The surface this nanobody covered on Lsr2, a protein from Actinomycetes, was mainly a valine-rich strand near the start of the chain, the charged loop after it, and a small patch on neighbouring strands. All structures here are modelled, and every effect on binding is a judgement from the predicted interface rather than a measurement.

Target sequence, possibly a single domain of the protein: MVQRVHVVLEDDLDRSPADETVSFALDGVNYEIDLSAANAAKLRDDLANWVANGRRTGGRKSLAPASAARGGGTGRSKADLAKIRTWARDNGHPVSDRGRISASVQEAYDQANA

Starting nanobody: EVQLQASGGGLVQAGGSLRLSCAASGRTLIDYLVAWFRQAPGKEREFVTAILMNRHASSYTDSVKGRFTISRDNAKNTVYLEMNSLKPEDTAVYYCATKRAVGLDLPVDESEYDYWGQGTQVTVSS

Modelled complex:
């Protein structure tokens, strides 16, 4: 029979039950804080105006949309993307027949055809 | 190296209270968790309660929930166990143990713990 264990996590500000851990940073220093749902909502609400008016830079692990961010910056035409897809298939790189081409595949194409 | 000293045990009547202390030396426990285990005569050592030293997270086995309270004083590098409404079934040698914390993990398996105190006897008479 597995021993039952009751776990208690408390809000760092008022010791009420914590519902989530919130990560934030200020001036490059990272923090985590355990908060009730009410206090987590208050923190986010207090920061909303600052976040809305700030410039987002270096978001957490932006690797997944890196091709989207790069694609917007490069402005590649449909014809160029078709060439890249054909090359990628011929060279064993995984590509879809529609949608975004990954940044790694695009970079491999550029290095091979530069 | 961490050295742990458990103290505060004794003889108490059923329904009574005791407070145990686990004082650490050699290293600050801020990145550790501390657990209390107990071993009754002729039985396996069992998990009782644990606390993270750098967060407000603790856990209790069902048999002590509501009666026992674990707390910490980081300035004294010490963990406390307040035991209320004691029962004869709580009679055991109580040990404190510690390991480095990993997230919110509060393991119940004694093999997870790296450093152990000598233990303090708690006897609850009927």
């Amino acid at each position: 029979m597995v021993q039952r264990v009751h776990v208690v996590l408390e809000d760092d500000l008022d010791r009420s039950p914590a519902d989530e851990t919130v990560s934030f940073a200020l001036d490059g220093v990272n923090y985590e804080i355990d908060l009730s749902a009410a206090n987590a909502a208050k923190l986010r609400d207090d920061l909303a105006n600052w976040v809305a008016n700030g410039r987002r830079t270096g978001g957490r692990k932006s690797l997944a949309p890196a091709s989207a961010a790069r694609g917007g910056g490069t402005g590649r035409s449909k014809a160029d993307l078709a060439k890249i897809r054909t090359w990628a298939r011929d060279n064993g790189h995984p590509v879809s027949d529609r949608g975004r081409i990954s940044a790694s595949v695009q970079e491999a194409y550029d290095q091979a055809n530069a | 190296e961490v050295q742990l000293q458990a103290s505060g045990g004794g003889l108490v009547q059923a329904g009574g209270s005791l407070r145990l202390s686990c004082a650490a030396s050699g290293r600050t426990l801020i990145d550790y968790l501390v657990a209390w285990f107990r071993q009754a005569p002729g039985k396996e050592r069992e998990f009782v309660t644990a606390i993270l030293m750098n967060r407000h997270a603790s856990s209790y086995t069902d048999s002590v929930k509501g009666r026992f309270t674990i707390s910490r004083d980081n300035a004294k590098n010490t963990v406390y166990l307040e035991m209320n409404s004691l029962k004869p079934e709580d009679t055991a040698v109580y040990y404190c143990a510690t390991k480095r914390a990993v997230g919110l993990d509060l393991p119940v398996d004694e093999s997870e713990y790296d450093y152990w105190g000598q233990g303090t006897q708690v006897t609850v008479s009927s």

Residues are numbered straight along each chain, with no antibody numbering scheme. In the starting model, CDR2 and the framework after it lay alongside the target strand, with binder H56, S58, Y60 and D62 making backbone hydrogen bonds to target E10, V8, H6 and R4 respectively. Binder F47, S59, K65 and L104 rested against target V5, V7, H6 and L9, in that order, while binder R55 reached across to target T21 and D34. All mutations below were in the binder, each made on the current lead and compared with it.

Trial 1 was H56N, and the variant was predicted to associate with the target less readily than the starting design. Besides its backbone bond, the CDR2 histidine had lain against target E10 and R15 and hydrogen bonded to D12 and R15. With asparagine, the binder could not be placed reliably. Asparagine can still form hydrogen bonds, so the loss of the ring's flat surface may have mattered.

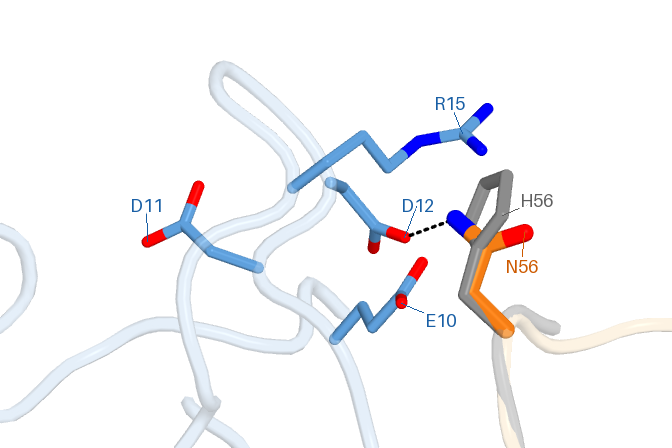
H56N beside target E10, D11, D12 and R15, with the old side chain in gray, the new one in orange and target residues in blue. These views use one predicted model apiece and draw its polar contacts as dashes; the text follows the consensus of the predictions, so the two can differ.

Trial 2 was H56W, and predicted binding improved. Tryptophan kept the backbone bond to target E10 and the packing against E10 and R15. The histidine's hydrogen bonds to target D12 and R15 disappeared, as did the packing of binder L104 against target L9. A broad indole can cover the aliphatic parts of long charged side chains and interacts well with arginine, which plausibly outweighed those losses. H56W became the current lead.

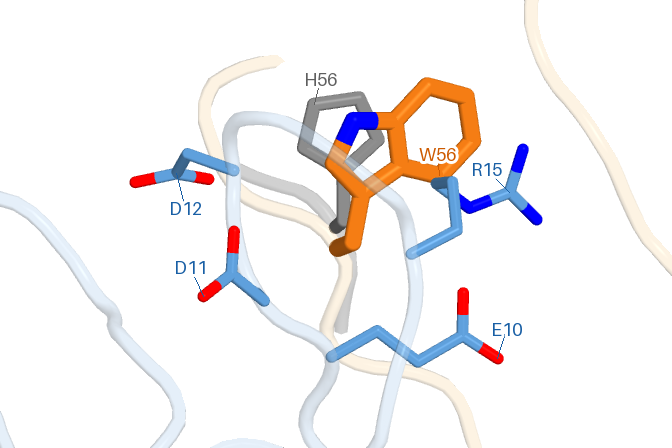
H56W beside target E10, D11, D12 and R15.

In trial 3, R55G was expected to lower affinity sharply. This CDR2 arginine had formed a hydrogen bond to target T21 and a salt bridge to D34. Glycine has no side chain to do either and also loosens the backbone, and the variant had no trustworthy binding pose.

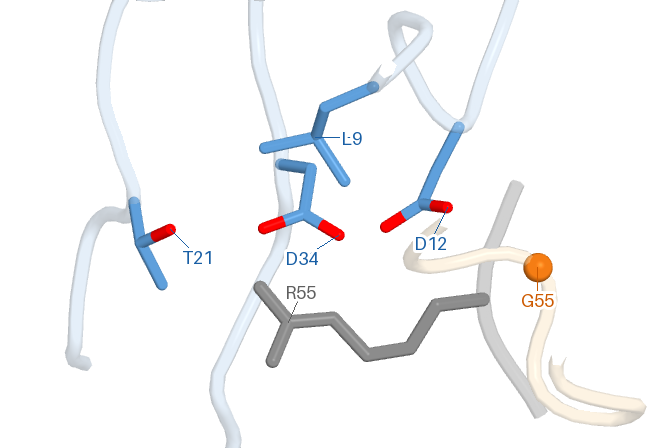
R55G laid onto the earlier pose, with target L9, D12, T21 and D34.

Trial 4 combined R55S/S59V, and this variant was predicted to associate far less readily than the current lead. Its placement was too uncertain to read new contacts. Serine lacks the reach and charge that arginine used at target D34, while valine at 59 could in principle suit target V7. The arginine loss was the likelier culprit given trial 3, but the mutations were not separated.

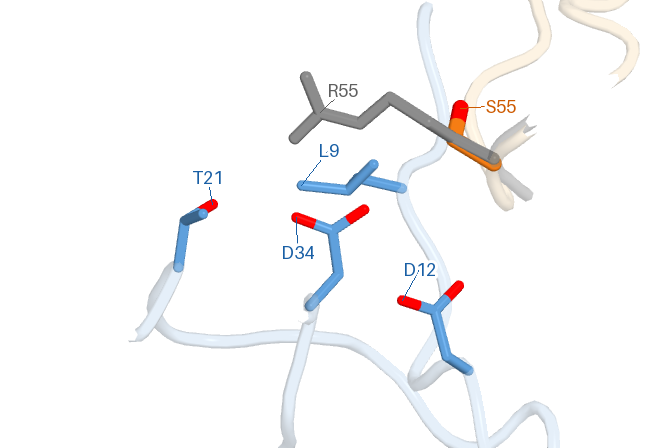
R55S superimposed on the earlier pose, near target L9, D12, T21 and D34.

After W56L in trial 5, modelled binding deteriorated. The indole had lain against target E10 and R15, whereas the leucine variant found no dependable arrangement. Hydrophobicity alone was apparently not enough beside this charged loop.

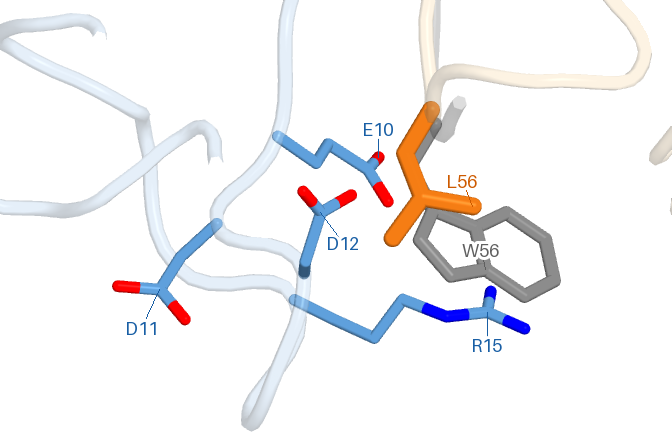
W56L next to target E10, D11, D12 and R15.

In trial 6, R55K was expected to reduce affinity greatly. Lysine kept the positive charge, yet the model could no longer dock the binder with confidence. Arginine's longer side chain ends in a flat group that donates hydrogen bonds in several directions, and that geometry was probably what let it engage target T21 and D34 together.

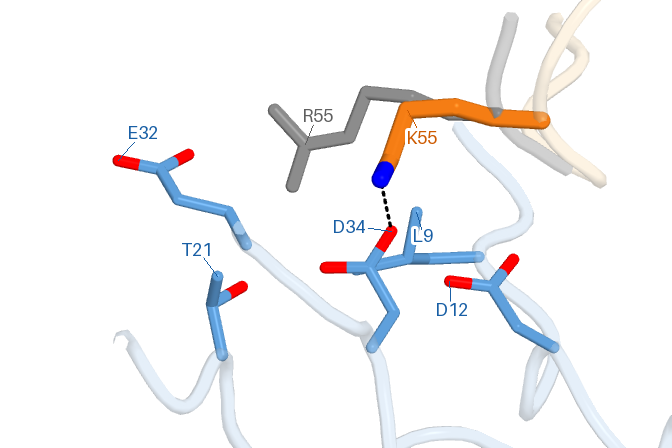
R55K with target L9, D12, T21, E32 and D34.

Trial 7 paired R55A/V108R, and the variant was predicted to associate much less readily. Alanine removed the side chain that bonded to target T21 and D34, while the CDR3 mutation put a charge where binder V108 had touched target V5. Either could have hurt, and with no reliable pose the blame could not be divided.

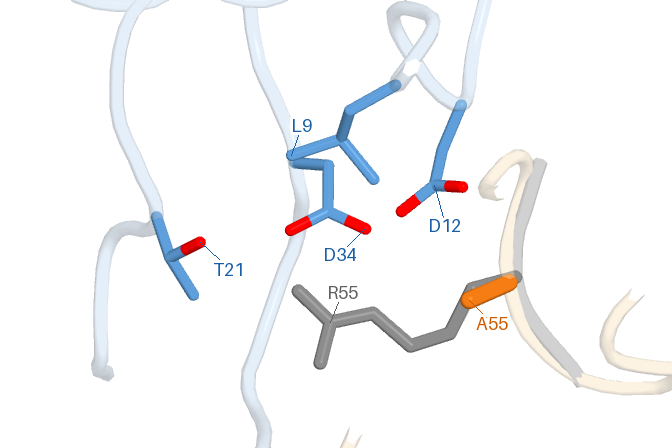
R55A placed on the earlier pose, with target L9, D12, T21 and D34.

With S59N in trial 8, computed binding remained comparable. Serine had touched target V7, and asparagine touched both V5 and V7, with binder L106 also reaching V7. However, binder Y60 lost its backbone bond to target H6, and binder K65 lost its packing there. The gains and losses may have cancelled, and the current lead kept its serine.

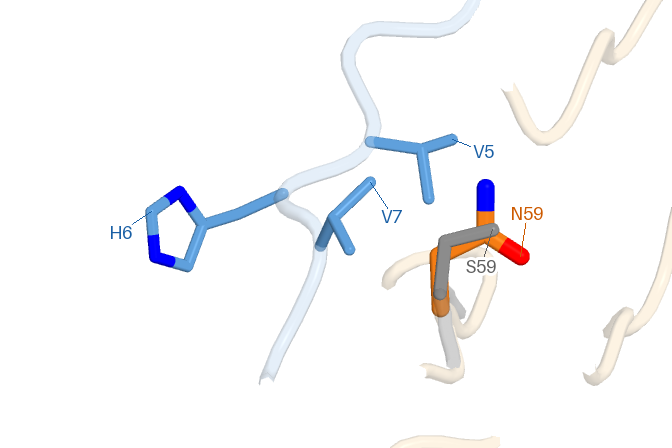
S59N alongside target V5, H6 and V7.

In trial 9, L104F was expected to leave affinity about where it was. This CDR3 leucine only grazed target L9 in the current lead, and phenylalanine made no consistent contact with the target. The hydrogen bond from binder T61 to target Q3 and the packing of binder V108 against target V5 also dropped out, suggesting that these contacts were peripheral. The mutation was not kept.

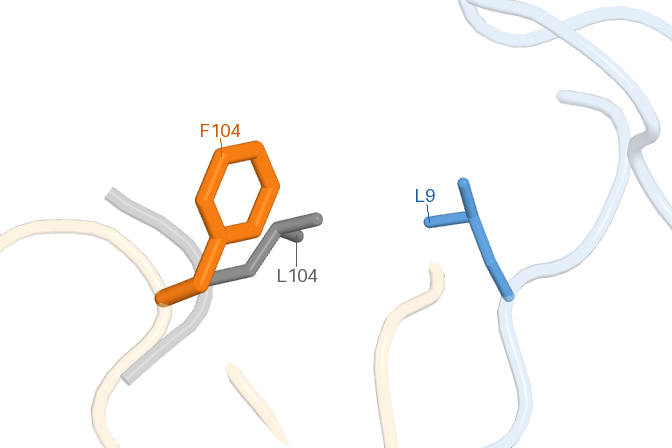
L104F shown with target L9.

Trial 10 introduced S58D/S59M, and the variant was predicted to associate far less readily. Binder S58 had paired its backbone with target V8, and S59 had sat against target V7, but the double mutant could not be positioned with any certainty. Aspartate may have been repelled by nearby target E10, or methionine may have crowded the strand. This trial alone could not say.

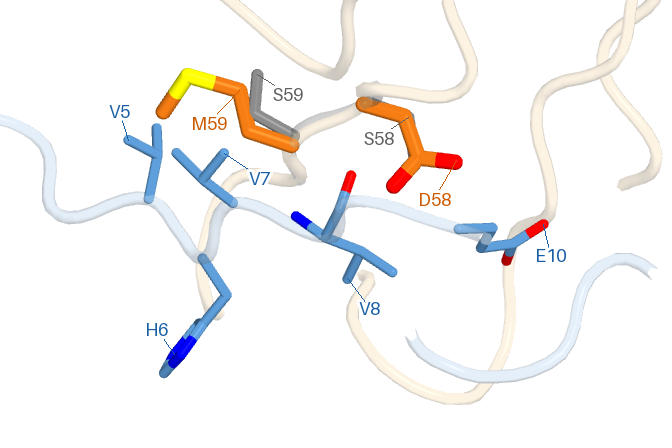
S58D/S59M overlaid on the earlier pose, with target V5, H6, V7, V8 and E10.

After A57L in trial 11, predicted binding improved. The CDR2 alanine had only brushed target V8 and L9, whereas leucine was long enough to pack properly against L9. Burying these nonpolar side chains together probably explained the gain, which came despite binder V108 losing contact with target V5. The current lead now carried H56W/A57L.

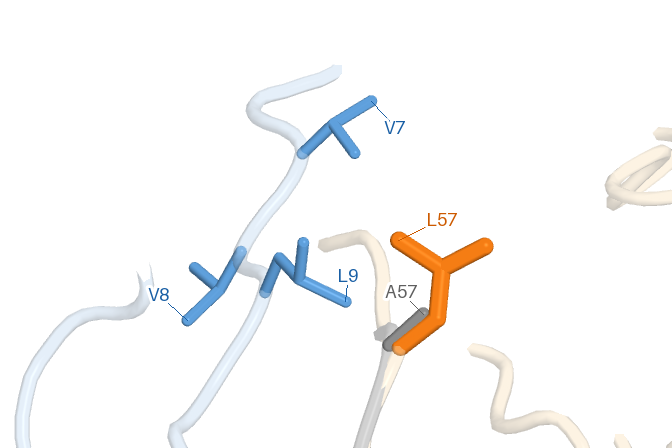
A57L beside target V7, V8 and L9.

In trial 12, W56I was expected to lower affinity steeply. No convincing pose emerged to replace the one in which tryptophan lay against target E10 and R15. Isoleucine branches right next to the backbone and has no flat face, so it was presumably a poor shape for that surface.

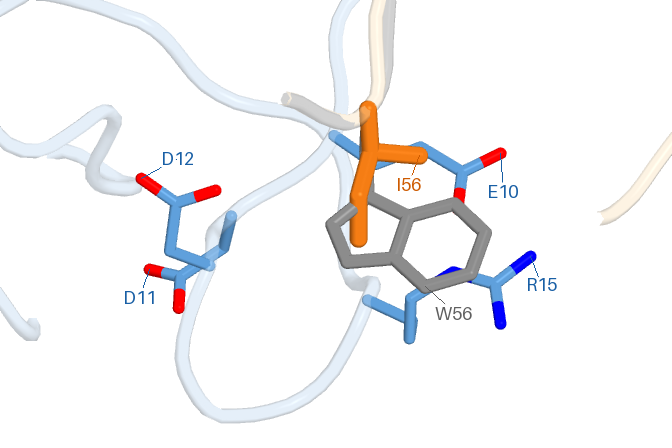
W56I laid onto the earlier pose, with target E10, D11, D12 and R15.

Trial 13 was W56Y, and the variant was predicted to associate less readily than the current lead. Tyrosine kept the backbone bond to target E10, packed against E10 and R15, and also touched D12. Binder F47 and L57 gained packing against target Q3 and V7 respectively. These contacts did not explain the decline, though the smaller ring may have covered the loop less well. Tryptophan stayed.

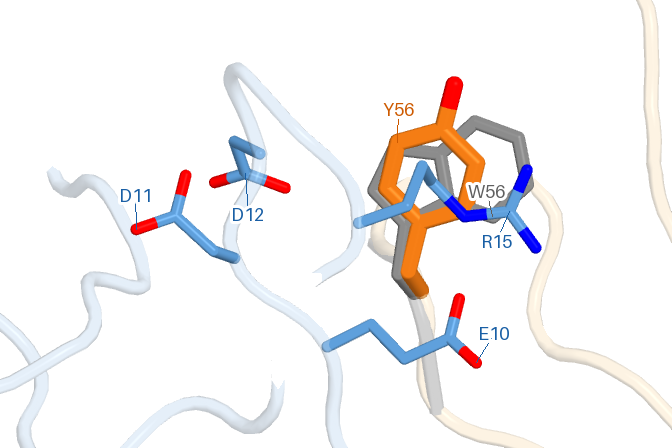
W56Y with the old binder laid onto the new pose, near target E10, D11, D12 and R15.

With S58D alone in trial 14, modelled binding deteriorated badly. Where serine had supported backbone pairing with target V8, aspartate left the placement unresolved. Aspartate is a poor strand former and would bring a negative charge close to target E10, both plausible causes. It could therefore have accounted for trial 10 without S59M, whose own effect remained unknown.

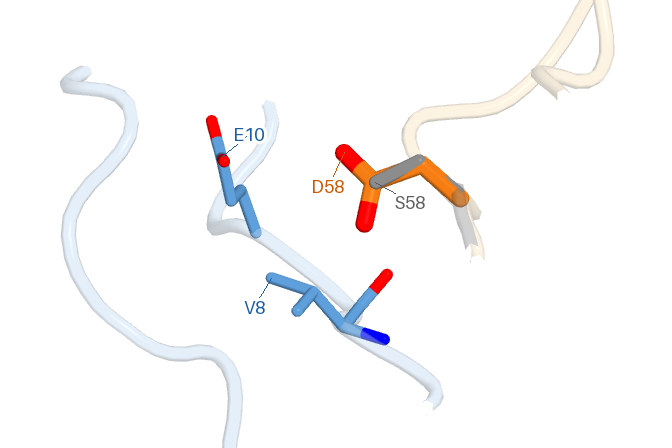
S58D superimposed on the earlier pose, with target V8 and E10.

In trial 15, S58Y/E112K was expected to raise affinity. Tyrosine preserved the backbone bond to target V8, added packing against V8 and E10, and hydrogen bonded to E10. Binder Y60 also gained packing against target H6. A ring tipped with a hydroxyl suits a spot where a valine lies beside a glutamate. Binder position 112, in CDR3, had no lasting target contact before or after. The contacts pointed to tyrosine, but neither mutation was tested alone, and the charge reversal could have acted at a distance. Both joined the current lead.

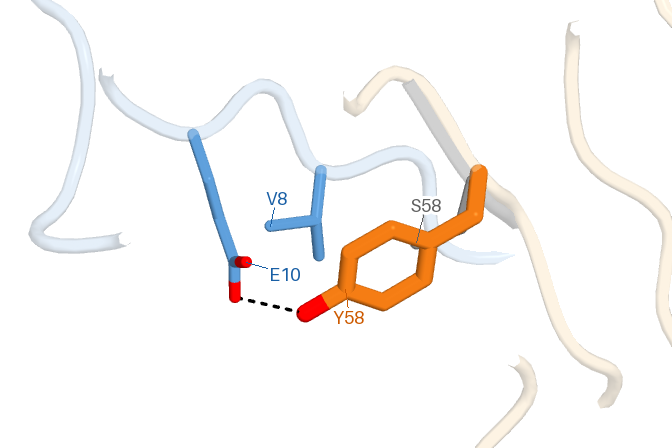
S58Y next to target V8 and E10.

Trial 16 was W56V, and the variant was predicted to associate much less readily. Valine still made the backbone bond to target E10 and touched E10 and R15. Binder F47 gained a backbone hydrogen bond to target Q3, while binder Y60 lost its packing against target H6. Such modest changes hardly explained so large a drop, but valine can touch the same residues as tryptophan while burying far less surface.

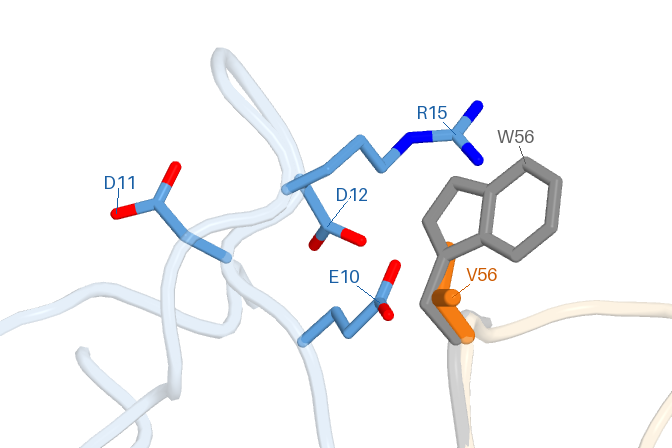
W56V beside target E10, D11, D12 and R15.

After W56N in trial 17, computed binding deteriorated severely. Asparagine retained the backbone bond and packing with target E10 but no longer lay against R15, and binder K65 lost contact with target H6. As in trial 1, a small amide seemed unable to stand in for a ring, and the current lead was unchanged.

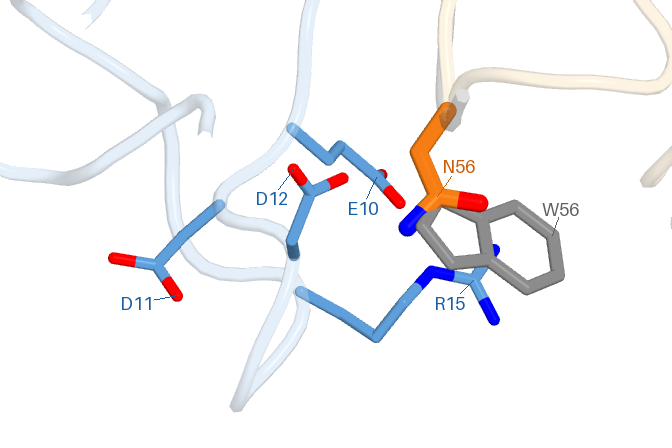
W56N with target E10, D11, D12 and R15.

The best design overall was H56W/A57L/S58Y/E112K, from trial 15. It was predicted to bind far better than the starting nanobody, although confidence in its modelled interface was only moderate.

Final sequence: EVQLQASGGGLVQAGGSLRLSCAASGRTLIDYLVAWFRQAPGKEREFVTAILMNRWLYSYTDSVKGRFTISRDNAKNTVYLEMNSLKPEDTAVYYCATKRAVGLDLPVDESKYDYWGQGTQVTVSS

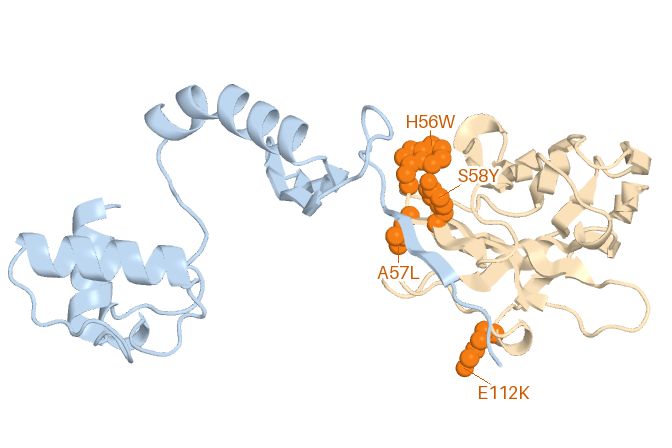
The whole final complex, with the target in pale blue, the binder in pale orange and the side chains changed by H56W/A57L/S58Y/E112K as orange spheres.

Taken together, the predictions favored a binder that paired its backbone with the target from R4 to E10, through binder positions 56, 58, 60 and 62, and added well-matched CDR2 side chains. At binder 55 they favored arginine, salt bridged to target D34, and even lysine was no substitute. At 56 they favored tryptophan's broad ring against target E10 and R15, and at 57 a leucine that could reach target L9. At 58 the favored design had tyrosine spanning target V8 and E10, with the caveat that it arrived alongside E112K. Binder F47, S59, Y60 and K65 completed the packing along target V5 to V8.

The things to avoid, by the same predictions, were replacing binder R55, putting aspartate at 58, and shrinking the side chain at 56, especially to valine, isoleucine or asparagine. S59N and L104F brought no clear predicted benefit, and touching more target residues did not by itself make a better modelled interface.